# Binder variants against a peptide ABC transporter substrate-binding protein

The target was a peptide ABC transporter substrate-binding protein from Pseudomonadota.

Target sequence: MTNGIAESDWKLFRKLHPVAVERFCKQILNEIDAIGADDAKTCHQRYAEIYGMIERRDKELAYMFDNPRRSSAMGQLVAICRRSLLTKDELNGFSQGLVNFVKSLTDEDLA

Starting minibinder sequence: SQEEKNLFLEFLEAVVELASPRGSFTETDKKILDNGVRAAGGSAEAARLLVKIYEKAKDPKELARAKRLLAAA

This is the structural model for those sequences.
Amino acid sequence: MTNGIAESDWKLFRKLHPVAVERFCKQILNEIDAIGADDAKTCHQRYAEIYGMIERRDKELAYMFDNPRRSSAMGQLVAICRRSLLTKDELNGFSQGLVNFVKSLTDEDLA
Amino acid sequence: SQEEKNLFLEFLEAVVELASPRGSFTETDKKILDNGVRAAGGSAEAARLLVKIYEKAKDPKELARAKRLLAAA
Repeated sequence: MTNGIAESDWKLFRKLHPVAVERFCKQILNEIDAIGADDAKTCHQRYAEIYGMIERRDKELAYMFDNPRRSSAMGQLVAICRRSLLTKDELNGFSQGLVNFVKSLTDEDLA
Repeated sequence: SQEEKNLFLEFLEAVVELASPRGSFTETDKKILDNGVRAAGGSAEAARLLVKIYEKAKDPKELARAKRLLAAA
């Protein structure tokens, strides 16, 4: 069975993918700023925290955003939505079946 | 329903495709995978997909747990 989400959902996913990438990277940059501004820590501690945070975030970036394919987009969309990287209006542009499915995995106390 | 279970199996298949040693799963991602296996009925088929996911991710701790789930299914 091929596979993957409906064609209209795939086209929308491809349109929103770079938007989500930018939002994720903005969150990372905001975290870097916050760590760097934490005067309760030494410069060495702040450096070490930034380094570790970037390493972890880079792995998340790869999972969510590398090599998007129609067959794998459902998995990426769930990860993207769990991290609140799309607006409610953007999510509601997908077919209702896909929206309901994603919400069942990402809403409420599932996190 | 079987239709709902099939969607969760499709989700797990998508994650198999995405899994790699380069990317990693957060604890929240792992909870979502477990919920997907449960929603797919906790079947041997769902457990086999979870084993594949953690084989590809090179995560020996989670792989061992997924293999135990498969053996119990």

All structures and binding outcomes described here were predicted computationally, and none was measured in an experiment.

## 1. F11D/L18G

With F11D/L18G, predicted affinity fell far below that of the starting design, which served as the first template. Both changes lay in the binder's first helix, where F11 had packed against target M74, G75, V78, F101 and L105, and L18 against target Y63, S72, G75 and Q76. The variant had no reliable placement on the target. Putting a charge into a nonpolar patch and removing a leucine side chain could each have been costly, but their effects were not separated.

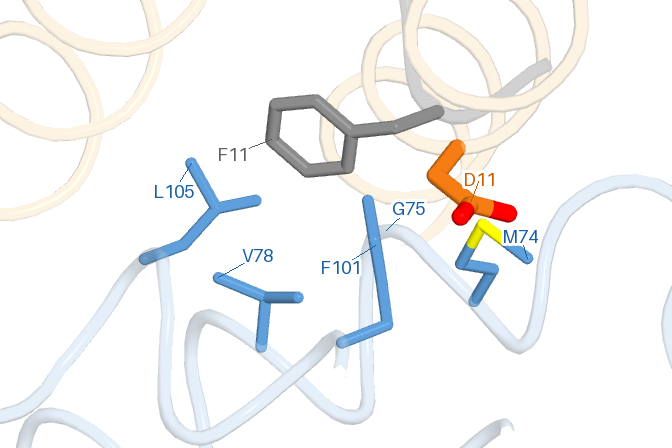
F11D overlaid on the template's pose, with the old side chain in gray, the new one in orange, and target M74, G75, V78, F101 and L105 in blue. Throughout, dashed lines are the polar contacts of just the one model drawn; the text follows the consensus of the predictions, so the two can differ.

## 2. N35F

Compared with the template, the N35F variant ranked far lower for predicted binding. N35, in the binder's second helix, had only grazed target L105. A phenylalanine might seem a good partner for that leucine, but no dependable bound arrangement emerged. The ring may have been too bulky, although the light original contact did not explain so large a loss.

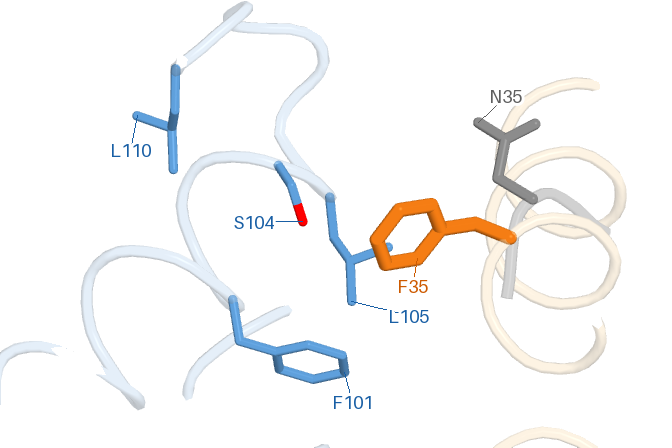
N35F beside target F101, S104, L105 and L110.

## 3. D29A/I32R

In the binder's second helix, D29A/I32R greatly weakened predicted binding. Binder D29 had formed a salt bridge with target R83, while I32 had rested against target V78, R82 and L105. The variant's position on the target was uncertain. Together the changes removed a negative charge and added a positive one near target arginines, which probably made this helix a poorer electrostatic match.

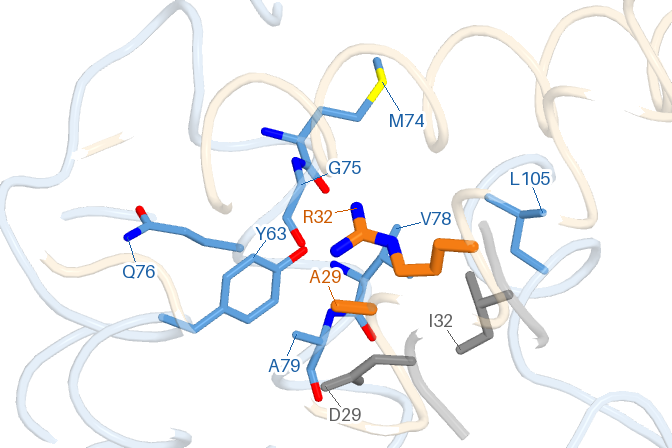
D29A/I32R overlaid on the template's pose, with target residues including Y63, V78 and L105.

## 4. F8Y/D29E

Relative to the template, F8Y/D29E sharply lowered the modelled affinity. F8, in the binder's first helix, had lain against target F101 and L105, and binder D29 had paired with target R83. Both changes were chemically conservative, adding a hydroxyl to the ring and a methylene to the acid. Even so, the complex could not be modelled with confidence, and neither change could be singled out as the cause.

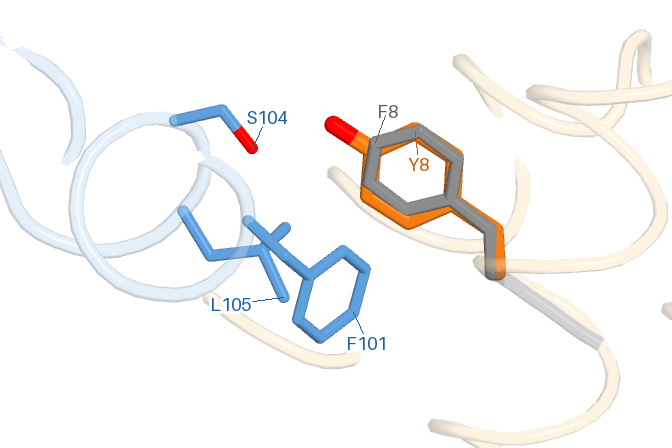
F8Y overlaid on the template's pose, beside target F101, S104 and L105.

## 5. V15I/F25Y

The V15I/F25Y variant ranked far below the template for computed binding. In the binder's first helix, I15 brushed target Y63 and G75 as valine had, and in the following loop Y25 kept the packing on target Y63.

The differences lay elsewhere. Binder E10 gained packing on target G4, and binder D29 a hydrogen bond to target Y63. Binder F8, S24 and T26 lost their packing on target L105, K59 and E60, respectively. This suggested a shift in how the binder sat, without showing which change drove it.

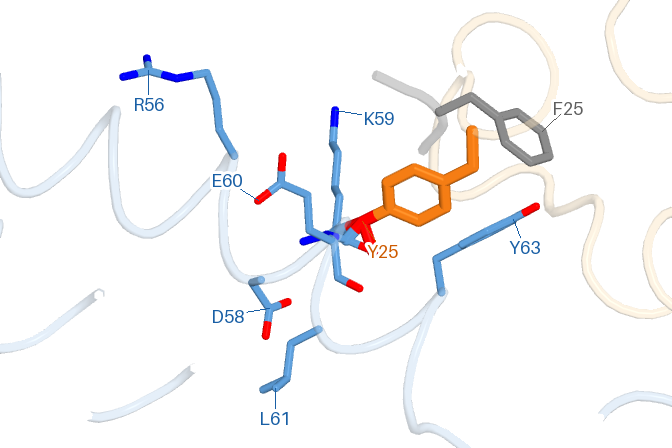
F25Y among target residues including K59, E60 and Y63.

## 6. L7F/F8L

Swapping neighbours in the binder's first helix, L7F/F8L severely weakened predicted binding. L7 had contacted target F101, and F8 had contacted target F101 and L105. The swap preserved the amino acid composition but left no trustworthy bound structure, so side-chain shape at one or both positions probably mattered beyond hydrophobicity alone.

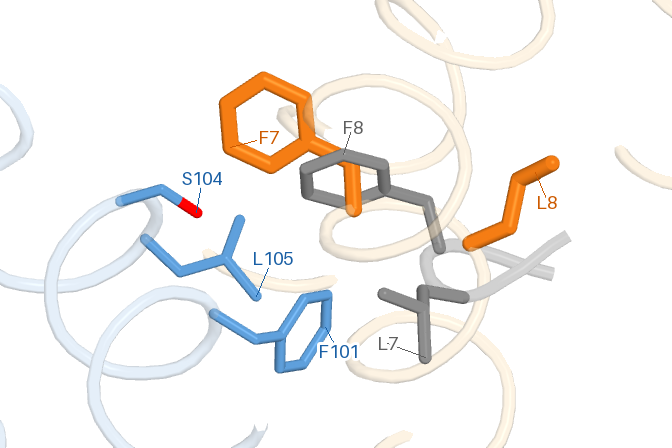
L7F/F8L overlaid on the template's pose, next to target F101, S104 and L105.

## 7. T26D

With T26D, predicted affinity rose far above the template's. In the binder's loop, T26 had packed against target E60. The aspartate formed a salt bridge with target R82, and binder D29 gained a bridge to the same arginine.

There were apparent costs: D26 sat near the like charge of target E60, binder E17 lost its packing on target S71, and binder R22 lost its salt bridge to target D66. The pairing around R82 presumably outweighed them. T26D was carried forward, and this variant became the template.

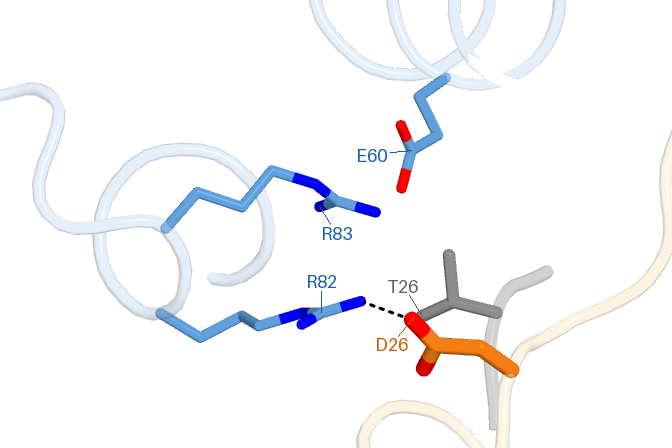
T26D with target E60, R82 and R83.

## 8. V15R/E17Q

Against the T26D template, the V15R/E17Q variant ranked far lower for predicted binding. In the binder's first helix, V15 had scarcely reached target Y63, whereas R15 packed against it and made a hydrogen bond. Binder Q17 kept the hydrogen bond to target S71 and the packing on S72, but lost the glutamate's salt bridge to target R69. That loss, or difficulty accommodating a long charged residue at position 15, may have outweighed the added contacts.

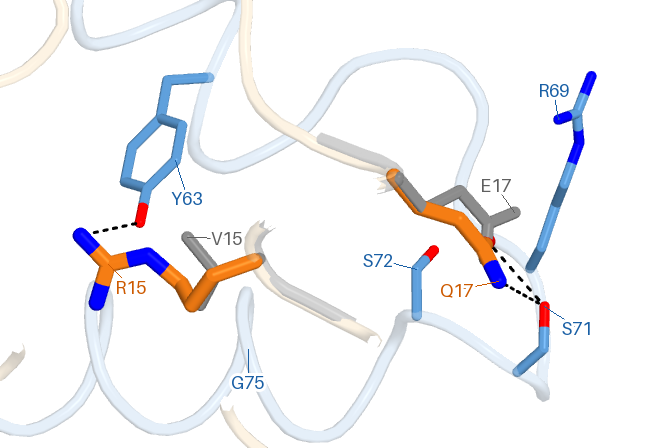
V15R/E17Q with target Y63, R69, S71, S72 and G75.

## 9. F11M

The single change F11M in the binder's first helix greatly weakened modelled binding. The phenylalanine had sat against target M74, G75, V78, F101 and L105, and with methionine the binder could not be placed reliably. Since methionine is also nonpolar, this patch appeared to need the broad, rigid ring, a reading consistent with the earlier result for F11D/L18G.

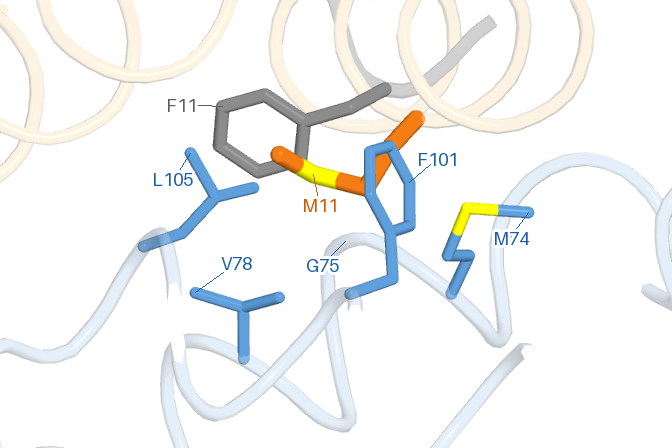
F11M with target M74, G75, V78, F101 and L105.

## 10. I32N

Relative to the template, I32N lowered the expected affinity. In the binder's second helix, I32 had packed against target V78, R82 and L105, whereas asparagine only skimmed these residues and T106. Binder D26 gained a salt bridge to target R83, which did not make up the difference. The site seemed to prefer a nonpolar side chain, as D29A/I32R had also suggested.

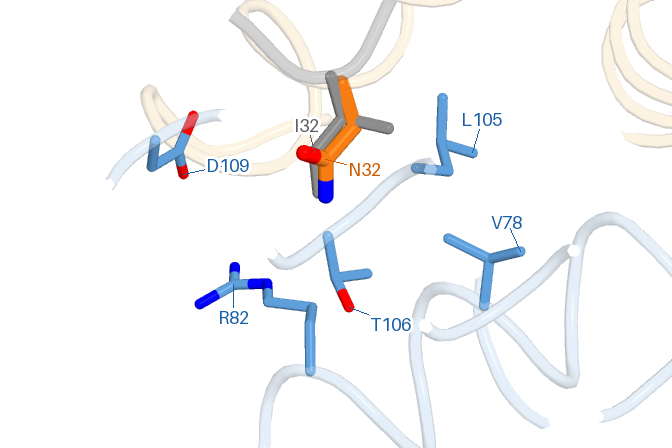
I32N near target V78, R82, L105, T106 and D109.

## 11. E10Y/A14I

The E10Y/A14I variant placed far behind the template for predicted binding. In the binder's first helix, E10 had made only glancing contact with target T2 and M74, while A14 had fitted against target S72. No convincing complex was obtained. A branched isoleucine could have crowded a space suited to alanine, although this pair alone could not assign the loss to either change.

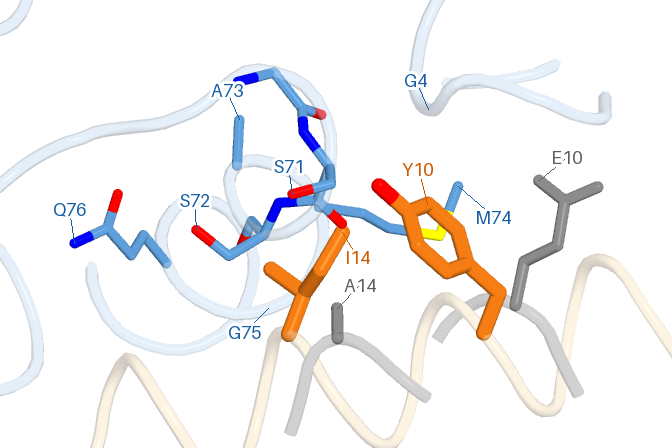
E10Y/A14I overlaid on the template's pose, with target residues including G4, S72 and M74.

## 12. E10L/F25V

Spanning the binder's first helix and loop, E10L/F25V weakened predicted binding. L10 packed against target G4, I5 and M74, where the glutamate had made little contact. V25, however, had no consistent partner, whereas F25 had leaned on target Y63. The salt bridge to target R83 also passed from binder D29 to D26. Losing the aromatic contact plausibly cost more than the leucine returned, but neither change was tried alone.

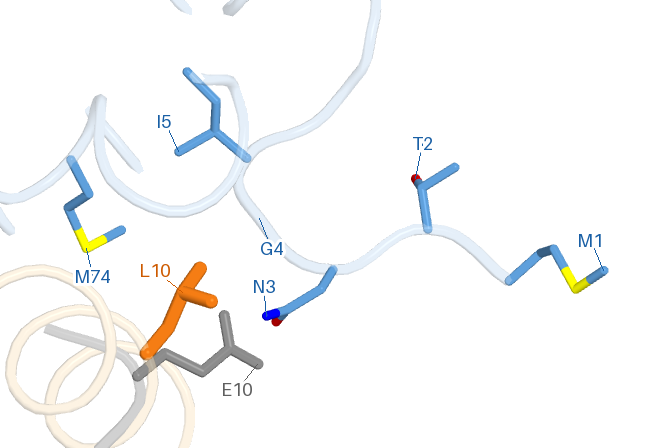
E10L beside target M1, T2, N3, G4, I5 and M74.

## 13. L7Y/E17I

With L7Y/E17I, computed affinity dropped far below the template's. In the binder's first helix, L7 had packed against target M74 and F101. Binder E17 had bridged to target R69, hydrogen-bonded to S71 and rested on S72. The variant's binding geometry was unresolved. Isoleucine could not supply those polar interactions, and tyrosine may have fitted poorly in the leucine's place, so either change could have contributed.

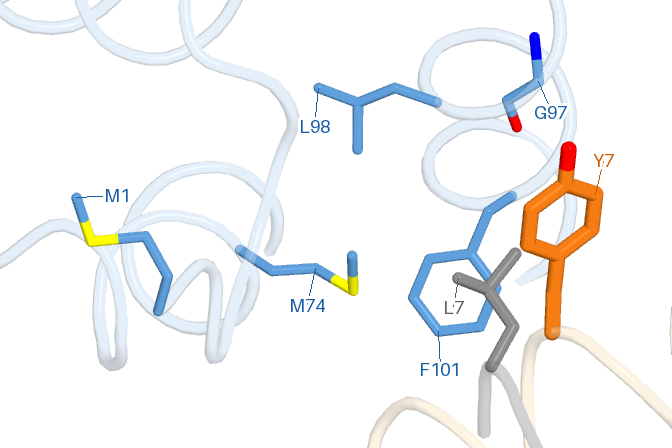
L7Y with target M1, M74, G97, L98 and F101.

## 14. V15F

Set against the template, the V15F variant ranked far lower for modelled binding. V15, in the binder's first helix, had lightly touched target Y63, and the phenylalanine packed against target G75 instead. Binder D26 gained a salt bridge to target R83, and binder D29 a hydrogen bond to target Y63. These gains did not explain the result. Isoleucine and arginine at position 15 had also appeared in much poorer variants, so room there may have been limited.

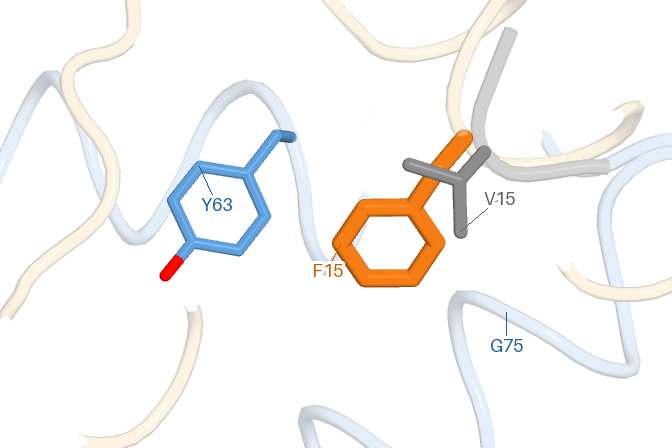
V15F with target Y63 and G75.

## 15. F8G/S24P

Made in the binder's first helix and loop, F8G/S24P strengthened predicted binding. F8 had packed against target F101 and L105, while glycine retained only a faint contact with F101. Binder S24 had lacked a stable partner, and proline just reached target K59.

Elsewhere, binder E10 gained packing on target M74, and binder N35 both packed against target L105 and hydrogen-bonded to its backbone. Binder D29 lost its bridge to target R83. Removing the ring may have let the helices settle differently, or proline may have stiffened the loop. Both changes joined T26D in the template.

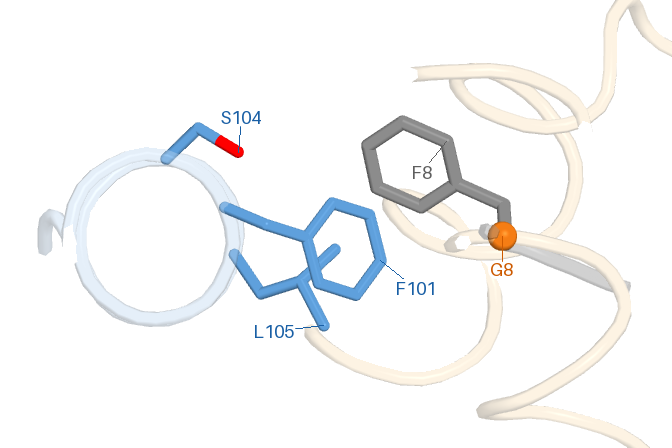
F8G beside target F101, S104 and L105.

## 16. E10Y

Relative to the updated template, E10Y left predicted affinity about the same. In the binder's first helix, E10 had packed against target G4 and M74 and hydrogen-bonded to the backbone of I5. Tyrosine kept only the M74 packing, and binder D26 no longer lay close to target E60. These effects may have offset each other. The result pointed toward A14I as the likelier problem in E10Y/A14I, though the templates differed. E10Y was not retained.

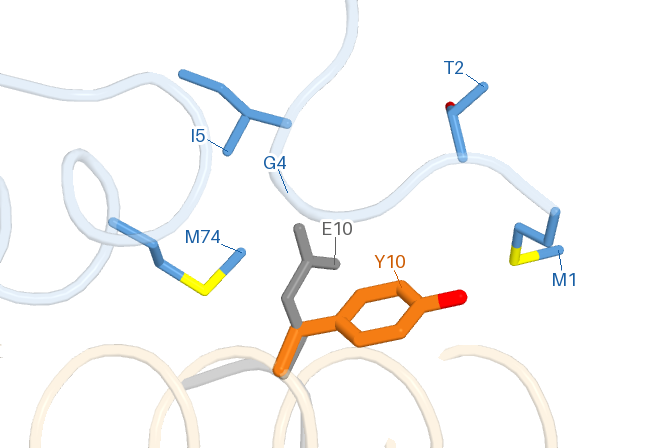
E10Y with target M1, T2, G4, I5 and M74.

## The best design and what the predictions favored

The best design was variant 15, which carried F8G/S24P/T26D and ranked far above the start for predicted binding.

Final sequence: SQEEKNLGLEFLEAVVELASPRGPFDETDKKILDNGVRAAGGSAEAARLLVKIYEKAKDPKELARAKRLLAAA

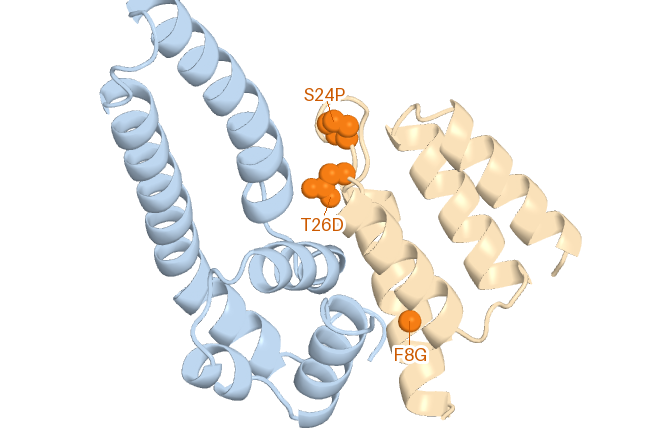
The whole final complex, with the target in pale blue, the binder in pale orange and the changes F8G/S24P/T26D as orange spheres.

The predictions favored a nonpolar core built on binder F11, an aromatic ring against target G75, V78, F101 and L105, and binder I32, an aliphatic side chain against target V78, R82 and L105. Single changes supported both. Binder L7, a small A14, L18 and an aromatic F25 extended the packing, although the evidence for them came from paired changes.

Around that core, the predictions favored an aspartate at binder position 26, which joined D29 in pairing with target R82. Polar side chains suited binder positions 17 and 35, where E17 hydrogen-bonded to target S71 and N35 to the backbone of target L105. Binder position 10 tolerated tyrosine, and the ring at position 8 was dispensable when glycine there came with P24.

The predictions argued against replacing the ring at binder position 11, making position 32 polar, enlarging position 15 or putting phenylalanine at position 35. Added contacts alone were a poor guide, since several variants gained them and still fell in predicted binding.